# Reviewing minibinder edits against ribosomal protein uS5c

The target is small ribosomal subunit protein uS5c from Bacillariophycidae, or possibly one domain of it: MKNILTTEKLKEQVIKVDRVSKVTKGGKKLSFRAIIVVGYENGEVGIGVAKANDVINAFQKARANGLKNLIKFPLTKSLTIPHNIIGNFGACKVIMRPSIEGSGVIAGGAVRIVLEIAGVKNVIAKQLGSNNILNNAQASICALKSLTTKSQVNQKRNLN

The starting design is a 63-residue minibinder: MKLEEFLKKYKPKFSKKIAEIFIQMVELLVNNDDNEDLSEEEKEELYDEIIEQFERFVEKQQQ

A model of the two together, with the target as the first chain:
């Protein structure tokens, strides 16, 4: 069992923390919203969002939320995606294409974090449109969800 | 960015993983685009608030 290295199985990274003020009868109180990417570097990745009255609780809630929303996609043996794909979310658009083994993750911002946590090690991605962190992460998820298996890849090649 | 100050202030008895998460969250909060207009004084108040929250968290983990 990997005790302190359970992080090698579960990977997480906070991508945004917002301060949210709320006014109560006791005066002003701060709430925090955390947006986190979770996954296992094995073709599973999710985004969690949660709010709490302190940052650590917001993180823990967001992690749990992300784990409930994991998606799974076909990760190749060379740790890349099987084909070009586009993901859209709101005003954000993310394009991704496979790259050769050893090339690394060539992506910016939230898109890079999603891909790394998902276990993609050889990919070129570009975010187009809005720079909204959450929406770019969601667009990346949408792209990964649209990837197809080996059987489906054969079918898609016939349609091209 | 403030890892040395944080460690010095608290002489921590917590895991490296928890410290890394905390520092990451503080940096993201301070560098949030919505908070770009914060004065240095306001940033220090935010740091102090979050450090206090972390102290309570650490105390709960060590009971």
């Amino acid at each position: 069992m990997k005790n302190i290295l359970t992080t090698e199985k579960l990977k997480e990274q906070v991508i945004k923390v917002d301060r949210v003020s709320k006014v109560t009868k006791g005066g002003k109180k701060l709430s925090f919203r955390a947006i986190i990417v979770v996954g296992y570097e094995n073709g599973e990745v999710g985004i969690g969002v949660a709010k709490a009255n302190d940052v650590i609780n917001a993180f823990q809630k967001a992690r749990a939320n992300g784990l409930k929303n994991l998606i799974k996609f076909p990760l190749t043996k060379s740790l890349t995606i099987p084909h070009n794909i586009i993901g859209n979310f709101g005003a954000c658009k993310v394009i991704m294409r496979p790259s050769i083994e050893g090339s690394g993750v060539i992506a910016g911002g939230a898109v890079r974090i999603v891909l790394e946590i998902a276990g993609v090690k050889n990919v070129i991605a570009k975010q187009l449109g809005s720079n909204n962190i959450l929406n770019n992460a969601q667009a990346s998820i949408c792209a990964l969800k649209s990837l197809t298996t080996k059987s489906q890849v054969n079918q898609k090649r016939n349609l091209n | 960015m403030k890892l040395e100050e944080f460690l010095k202030k608290y002489k921590p008895k917590f895991s490296k993983k928890i410290a890394e998460i905390f520092i990451q969250m503080v940096e993201l909060l301070v560098n949030n685009d919505d908070n770009e207009d914060l004065s240095e004084e306001e940033k220090e108040e935010l740091y102090d608030e979050i450090i206090e929250q972390f102290e309570r968290f650490v105390e709960k983990q060590q009971q």

The site takes in the target's strand from Glu12 to Arg19, Phe32 on another strand, a helix running through Val55, Ile56, Phe59 and Gln60, and nearby loops, including the N-terminal stretch. All structures and outcomes here are computed by a structural model, so they are plausible but untested. Each design is compared with the baseline, the best design up to that point.

## Design 1: L46A

L46A shortens a leucine in binder helix 3. The starting design has no reliable placement on the target, so Leu46 has no known partners. My guess is that L46A weakens binding, and it is dropped. The variant's placement is also uncertain, leaving no contacts to explain the loss.

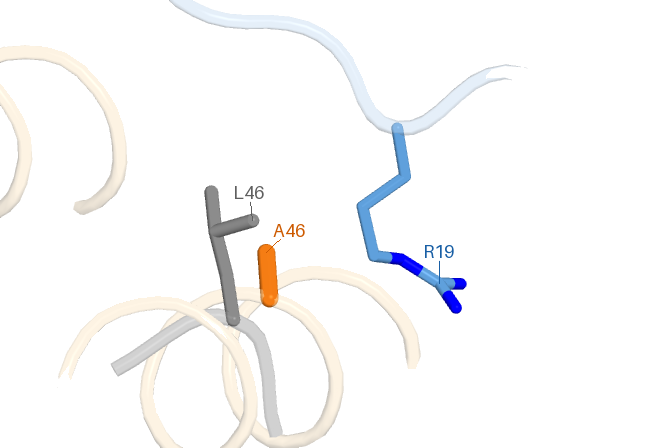
L46A near target Arg19, with the old binder overlaid on the new pose; the old side chain is gray, the new one orange and the target's residues blue. The close-ups each come from a single predicted structure, whose polar contacts are dashed; the description keeps to bonds found in a majority of the models.

## Design 2: M25L

M25L replaces a methionine in binder helix 2, again with no known partners. In its presence, predicted binding appears enhanced, and this design becomes the baseline. The binder now takes a defined position, with Leu25 against target Val14, Val55 and Phe59. Branched and less flexible than methionine, leucine probably fits this hydrophobic patch between strand and helix more snugly.

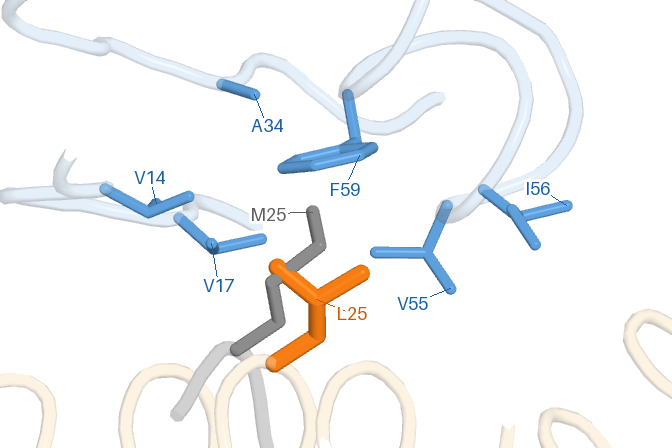
M25L among target Val14, Val17, Val55, Ile56 and Phe59.

## Design 3: Q53H

Binder Gln53, in helix 3, lies against target Asp54 and hydrogen-bonds to the backbone of Val55. The modelled interaction of the Q53H variant loses a great deal of strength against the baseline, and its placement becomes unreliable. Histidine's rigid ring probably cannot reach the backbone as glutamine's flexible amide does.

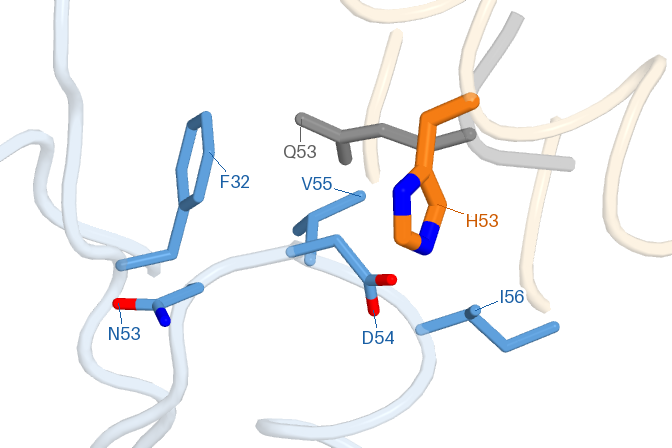
Q53H overlaid on the earlier design's pose, beside target Asn53, Asp54 and Val55.

## Design 4: K17L and L28F

Both edits are in binder helix 2, where Lys17 grazes target Glu12 and Leu28 rests on Val14, Ile15 and Val17. My guess is that the pair weakens binding severely. No defined complex remains. Phenylalanine may be too bulky against the strand, but removing the lysine's charge could also contribute.

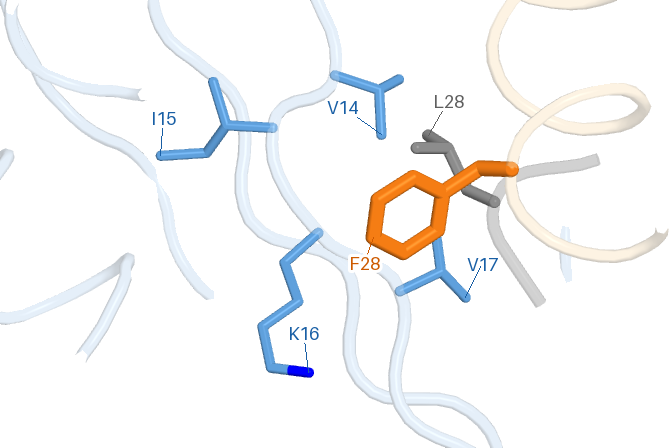
L28F beside target Val14, Ile15, Lys16 and Val17.

## Design 5: F57Q

F57Q replaces a helix 3 ring that contacts target Ile56 and Gln60. With this edit, predicted binding appears diminished, and the binder has no settled position. A polar amide is likely a poor substitute for the ring as cover for the target's isoleucine.

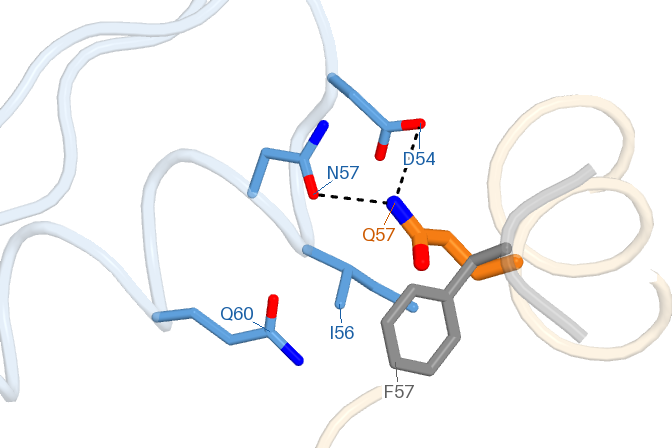
F57Q near target Ile56, Asn57 and Gln60.

## Design 6: L29Q

Binder Leu29, in helix 2, touches target Val17, Asp18, Arg19 and Phe32. The L29Q variant's computed interaction is far weaker than the baseline's, with no dependable placement. I suspect that it is costly to enclose an amide beside the target's valine and phenylalanine without hydrogen-bond partners.

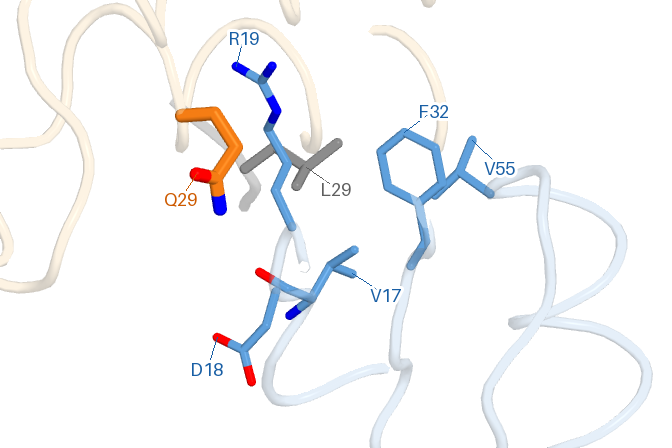
L29Q overlaid on the earlier design's pose, near target Val17, Asp18, Arg19 and Phe32.

## Design 7: Q24T and N32Y

Binder Gln24, in helix 2, touches target Val14. Binder Asn32, in the following loop, hydrogen-bonds to target Lys16, Asp18 and the backbone of Val17. My guess is that Q24T with N32Y weakens binding sharply. The model cannot place this variant with confidence. Tyrosine is unlikely to reproduce the bonds of a compact amide, although threonine, a poorer helix former than glutamine, may share the blame.

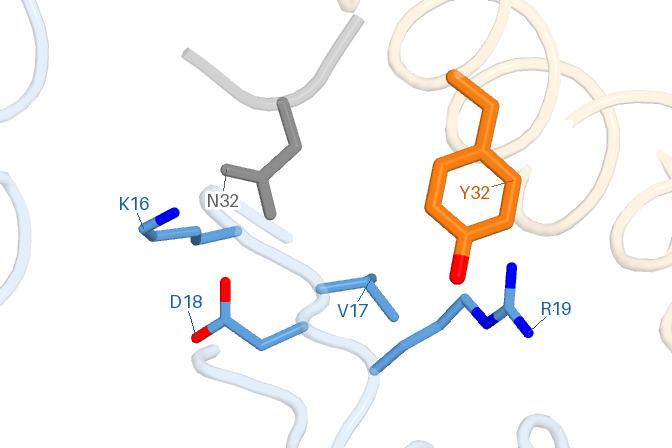
N32Y overlaid on the earlier design's pose, beside target Lys16, Val17 and Asp18.

## Design 8: L25I and L28F

These edits change neighbouring helix 2 leucines: Leu25, which meets target Val14, Val55 and Phe59, and Leu28, which meets Val14, Ile15 and Val17. In their presence, predicted binding appears reduced, and the placement is uncertain. Both replacements are hydrophobic, which suggests a problem of shape. L28F has now featured in two losses, though never alone.

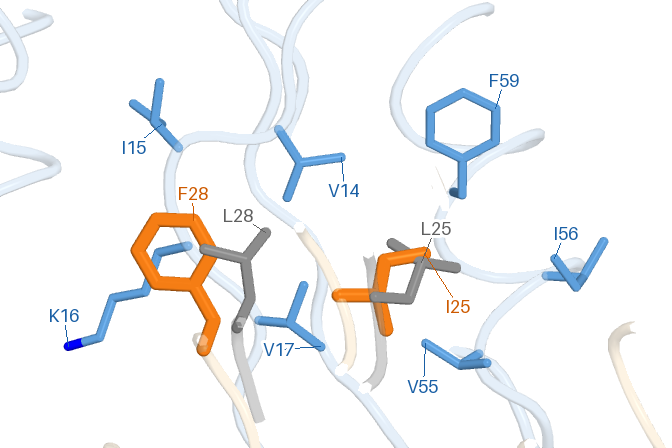
L25I and L28F near target Val14, Ile15, Val17, Val55 and Phe59.

## Design 9: K17A and D34W

Binder Lys17 brushes target Glu12. Binder Asp34, in the loop, forms a salt bridge with target Lys16 but also sits near the like charge of Asp18. The variant with K17A and D34W is predicted to lose much of the baseline's strength, and it has no defined position. Losing the bridge and adding a bulky ring may outweigh any relief from repulsion, but the effect of K17A cannot be separated out.

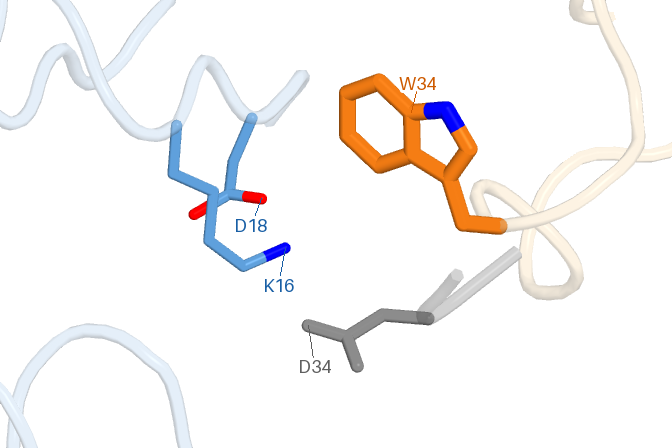
D34W overlaid on the earlier design's pose, near target Lys16 and Asp18.

## Design 10: Q24F

Q24F puts a ring where binder Gln24 touches target Val14. My guess is that it weakens binding. The variant does not settle on the target, and the old contact offers little explanation, since a valine might have been expected to suit a hydrophobic neighbour.

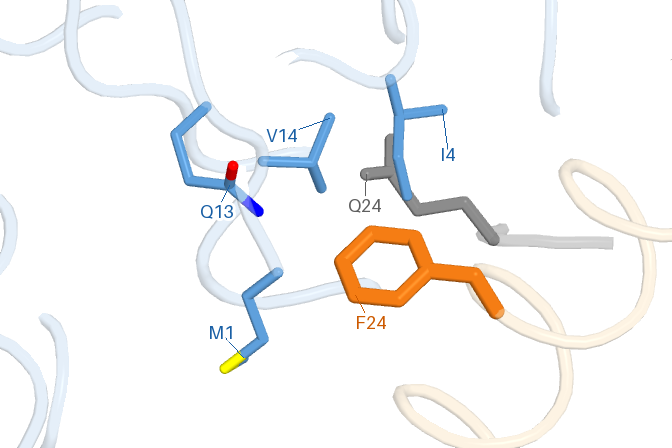
Q24F near target Ile4, Gln13 and Val14.

## Design 11: F54Y

Binder Phe54, in helix 3, lies against target Val55 and Ile56. With F54Y, modelled binding appears diminished, and the placement is no longer trustworthy. The only addition is a hydroxyl, which probably finds either no room or no partner on this nonpolar surface.

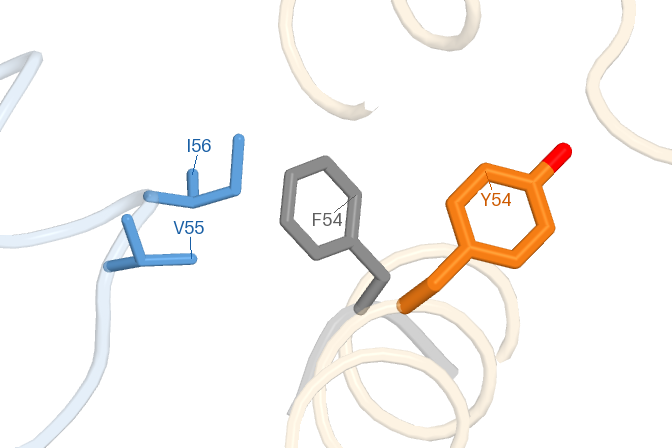
F54Y beside target Val55 and Ile56.

## Design 12: L29E

L29E introduces an acid where binder Leu29 meets target Val17, Asp18, Arg19 and Phe32. The variant's predicted interaction falls far below the baseline's, and no clear arrangement emerges. Any attraction to the target's Arg19 is presumably outweighed by burying a charge near its Val17, Phe32 and acidic Asp18. As with glutamine, a long polar side chain seems ill suited here.

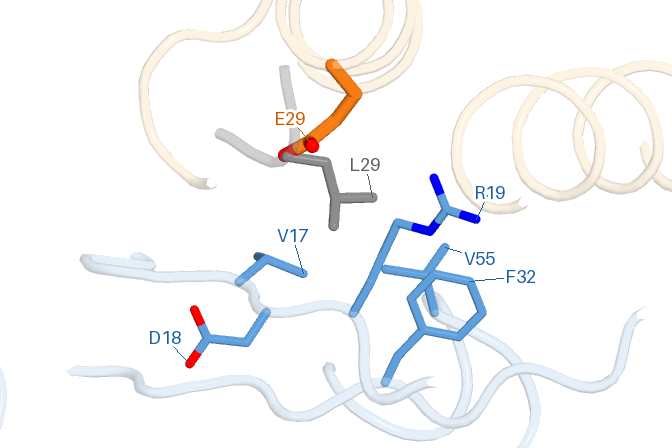
L29E overlaid on the earlier design's pose, near target Val17, Asp18, Arg19 and Phe32.

## Design 13: L25V and E45W

L25V shortens the binder leucine that meets target Val14, Val55 and Phe59, while E45W replaces a helix 3 glutamate with no consistent target contact. My guess is that the pair weakens binding. The binder's position is again unresolved. Valine, like isoleucine, branches close to the backbone and may fit the patch poorly, though neither is tested alone.

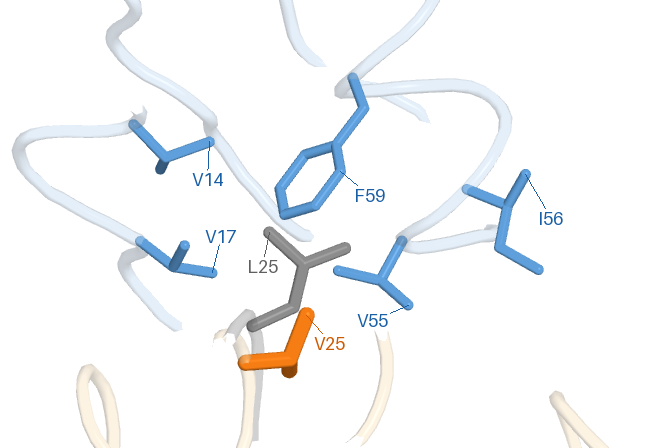
L25V among target Val14, Val17, Val55, Ile56 and Phe59.

## Design 14: N35Q

N35Q adds a methylene to a binder loop residue with no consistent target contact. In its presence, predicted binding appears greatly enhanced, and the edit joins M25L in the baseline.

Gln35 lies against target Asp18 and Arg19 and hydrogen-bonds to the Arg19 backbone. The extra reach seems to seat the whole loop. The backbone of binder Glu36 now bonds to target Arg19, binder Leu38 leans on that arginine, and binder Leu46 meets target Phe32. Binder Asp34 also no longer sits close to the like charge of target Asp18.

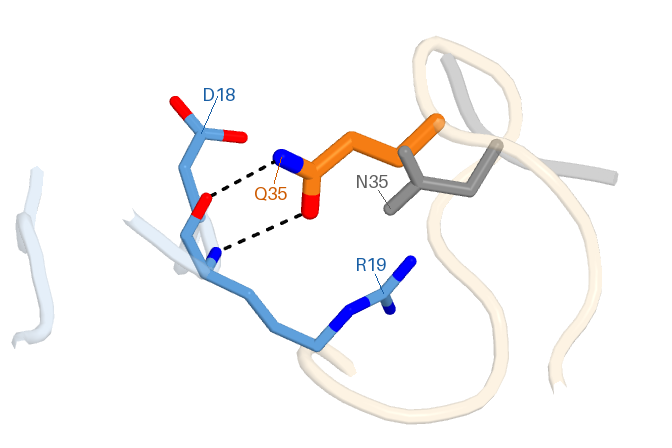
N35Q beside target Asp18 and Arg19.

## Design 15: I18E and L29A

Both edits are in binder helix 2. Ile18 has no consistent target contact, while Leu29 touches target Val17, Asp18, Arg19 and Phe32. The variant's modelled interaction gains strength over the baseline, and both edits are carried forward.

Glu18 lies along target Asn3 to Thr6, hydrogen-bonding to the backbone of Ile4, Leu5 and Thr6 and to the Thr6 side chain. A carboxylate is well suited to exposed backbone NH groups. Ala29 keeps contact with target Val17, and its backbone bonds to Arg19. Its tolerance here suggests that the earlier trouble at position 29 came from long polar side chains more than from losing leucine.

Elsewhere, binder Lys17 bonds to the backbone of target Leu10, binder Phe22 reaches target Ile56, and binder Leu46 reaches target Arg19, while binder Ile50 leaves target Val55. Neither edit can be credited alone.

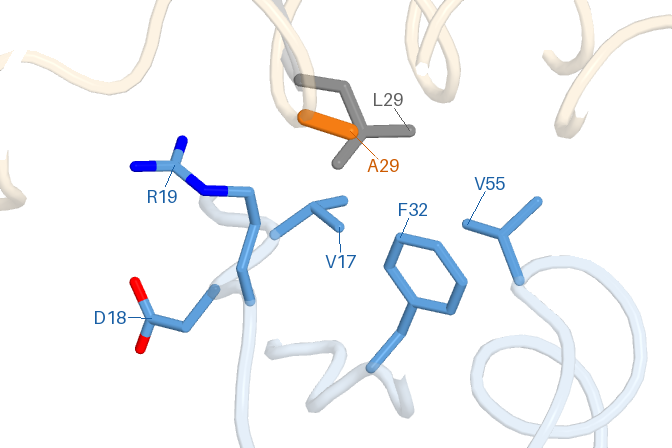
L29A near target Val17, Asp18, Arg19 and Phe32.

## Design 16: L28A

L28A trims the binder leucine resting on target Val14, Ile15 and Val17. My guess is that it weakens binding drastically. Of those partners, Ala28 keeps only Val17. Helix 3 contacts change too: binder Ile50 trades target Phe32 for Val55, and binder Leu46 loses target Arg19. Leucine probably both covers the strand and holds the binder in position.

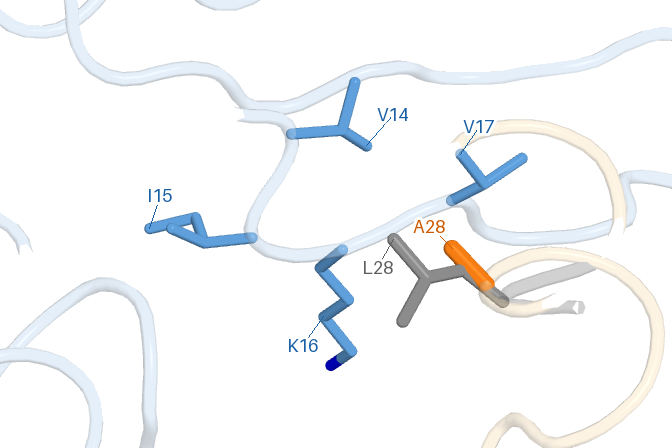
L28A beside target Val14, Ile15, Lys16 and Val17.

## Design 17: F57Y

In the current baseline, binder Phe57 contacts target Ile4, Leu5 and Ile56. In the presence of F57Y, predicted binding appears diminished. Tyr57 retains Ile56 but loses the N-terminal residues. Together with F57Q, this suggests that polar groups sit poorly at this position.

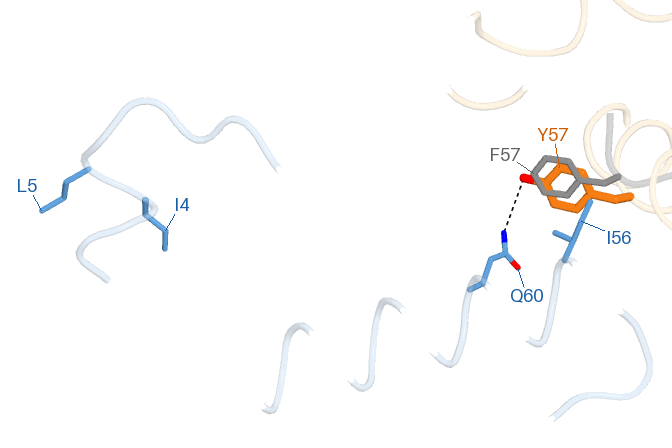
F57Y near target Ile4, Leu5, Ile56 and Gln60.

## The resulting design

Design 15 is the best overall, carrying I18E, M25L, L29A and N35Q. Its interface is modelled with confidence, and it is predicted to bind far better than the starting design.

Its sequence is: MKLEEFLKKYKPKFSKKEAEIFIQLVELAVNNDDQEDLSEEEKEELYDEIIEQFERFVEKQQQ

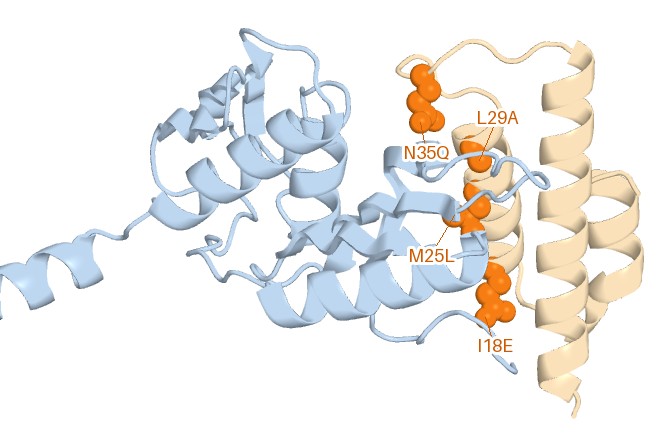
The whole final complex, with the target pale blue, the binder pale orange and side chains that differ from the start as orange spheres.

## What this target wants

The predictions favor a closely fitted hydrophobic centre. Binder positions 25 and 28 do best with leucine, covering target Val14, Ile15, Val17, Val55 and Phe59. Positions 54 and 57 prefer phenylalanine, with both rings against target Ile56 and Phe57 also reaching Ile4 and Leu5. Binder Ile21, Phe22, Leu46 and Ile50 extend this nonpolar face.

Around that centre, the predictions favor polar side chains that reach the target's backbone: Gln35 to Arg19, Gln53 to Val55, and Glu18, tested only alongside Ala29, to the N-terminal stretch. Binder Asn32 and Asp34 look worth keeping for their bonds to the target's Lys16 to Asp18 segment, although both were changed only in paired edits.

The predictions disfavor glutamine or glutamate at binder position 29, alanine at 28, histidine at 53, phenylalanine at 24, and polar groups at 54 or 57. More tentatively, they count against isoleucine or valine at 25 and large rings at 28, 32 or 34.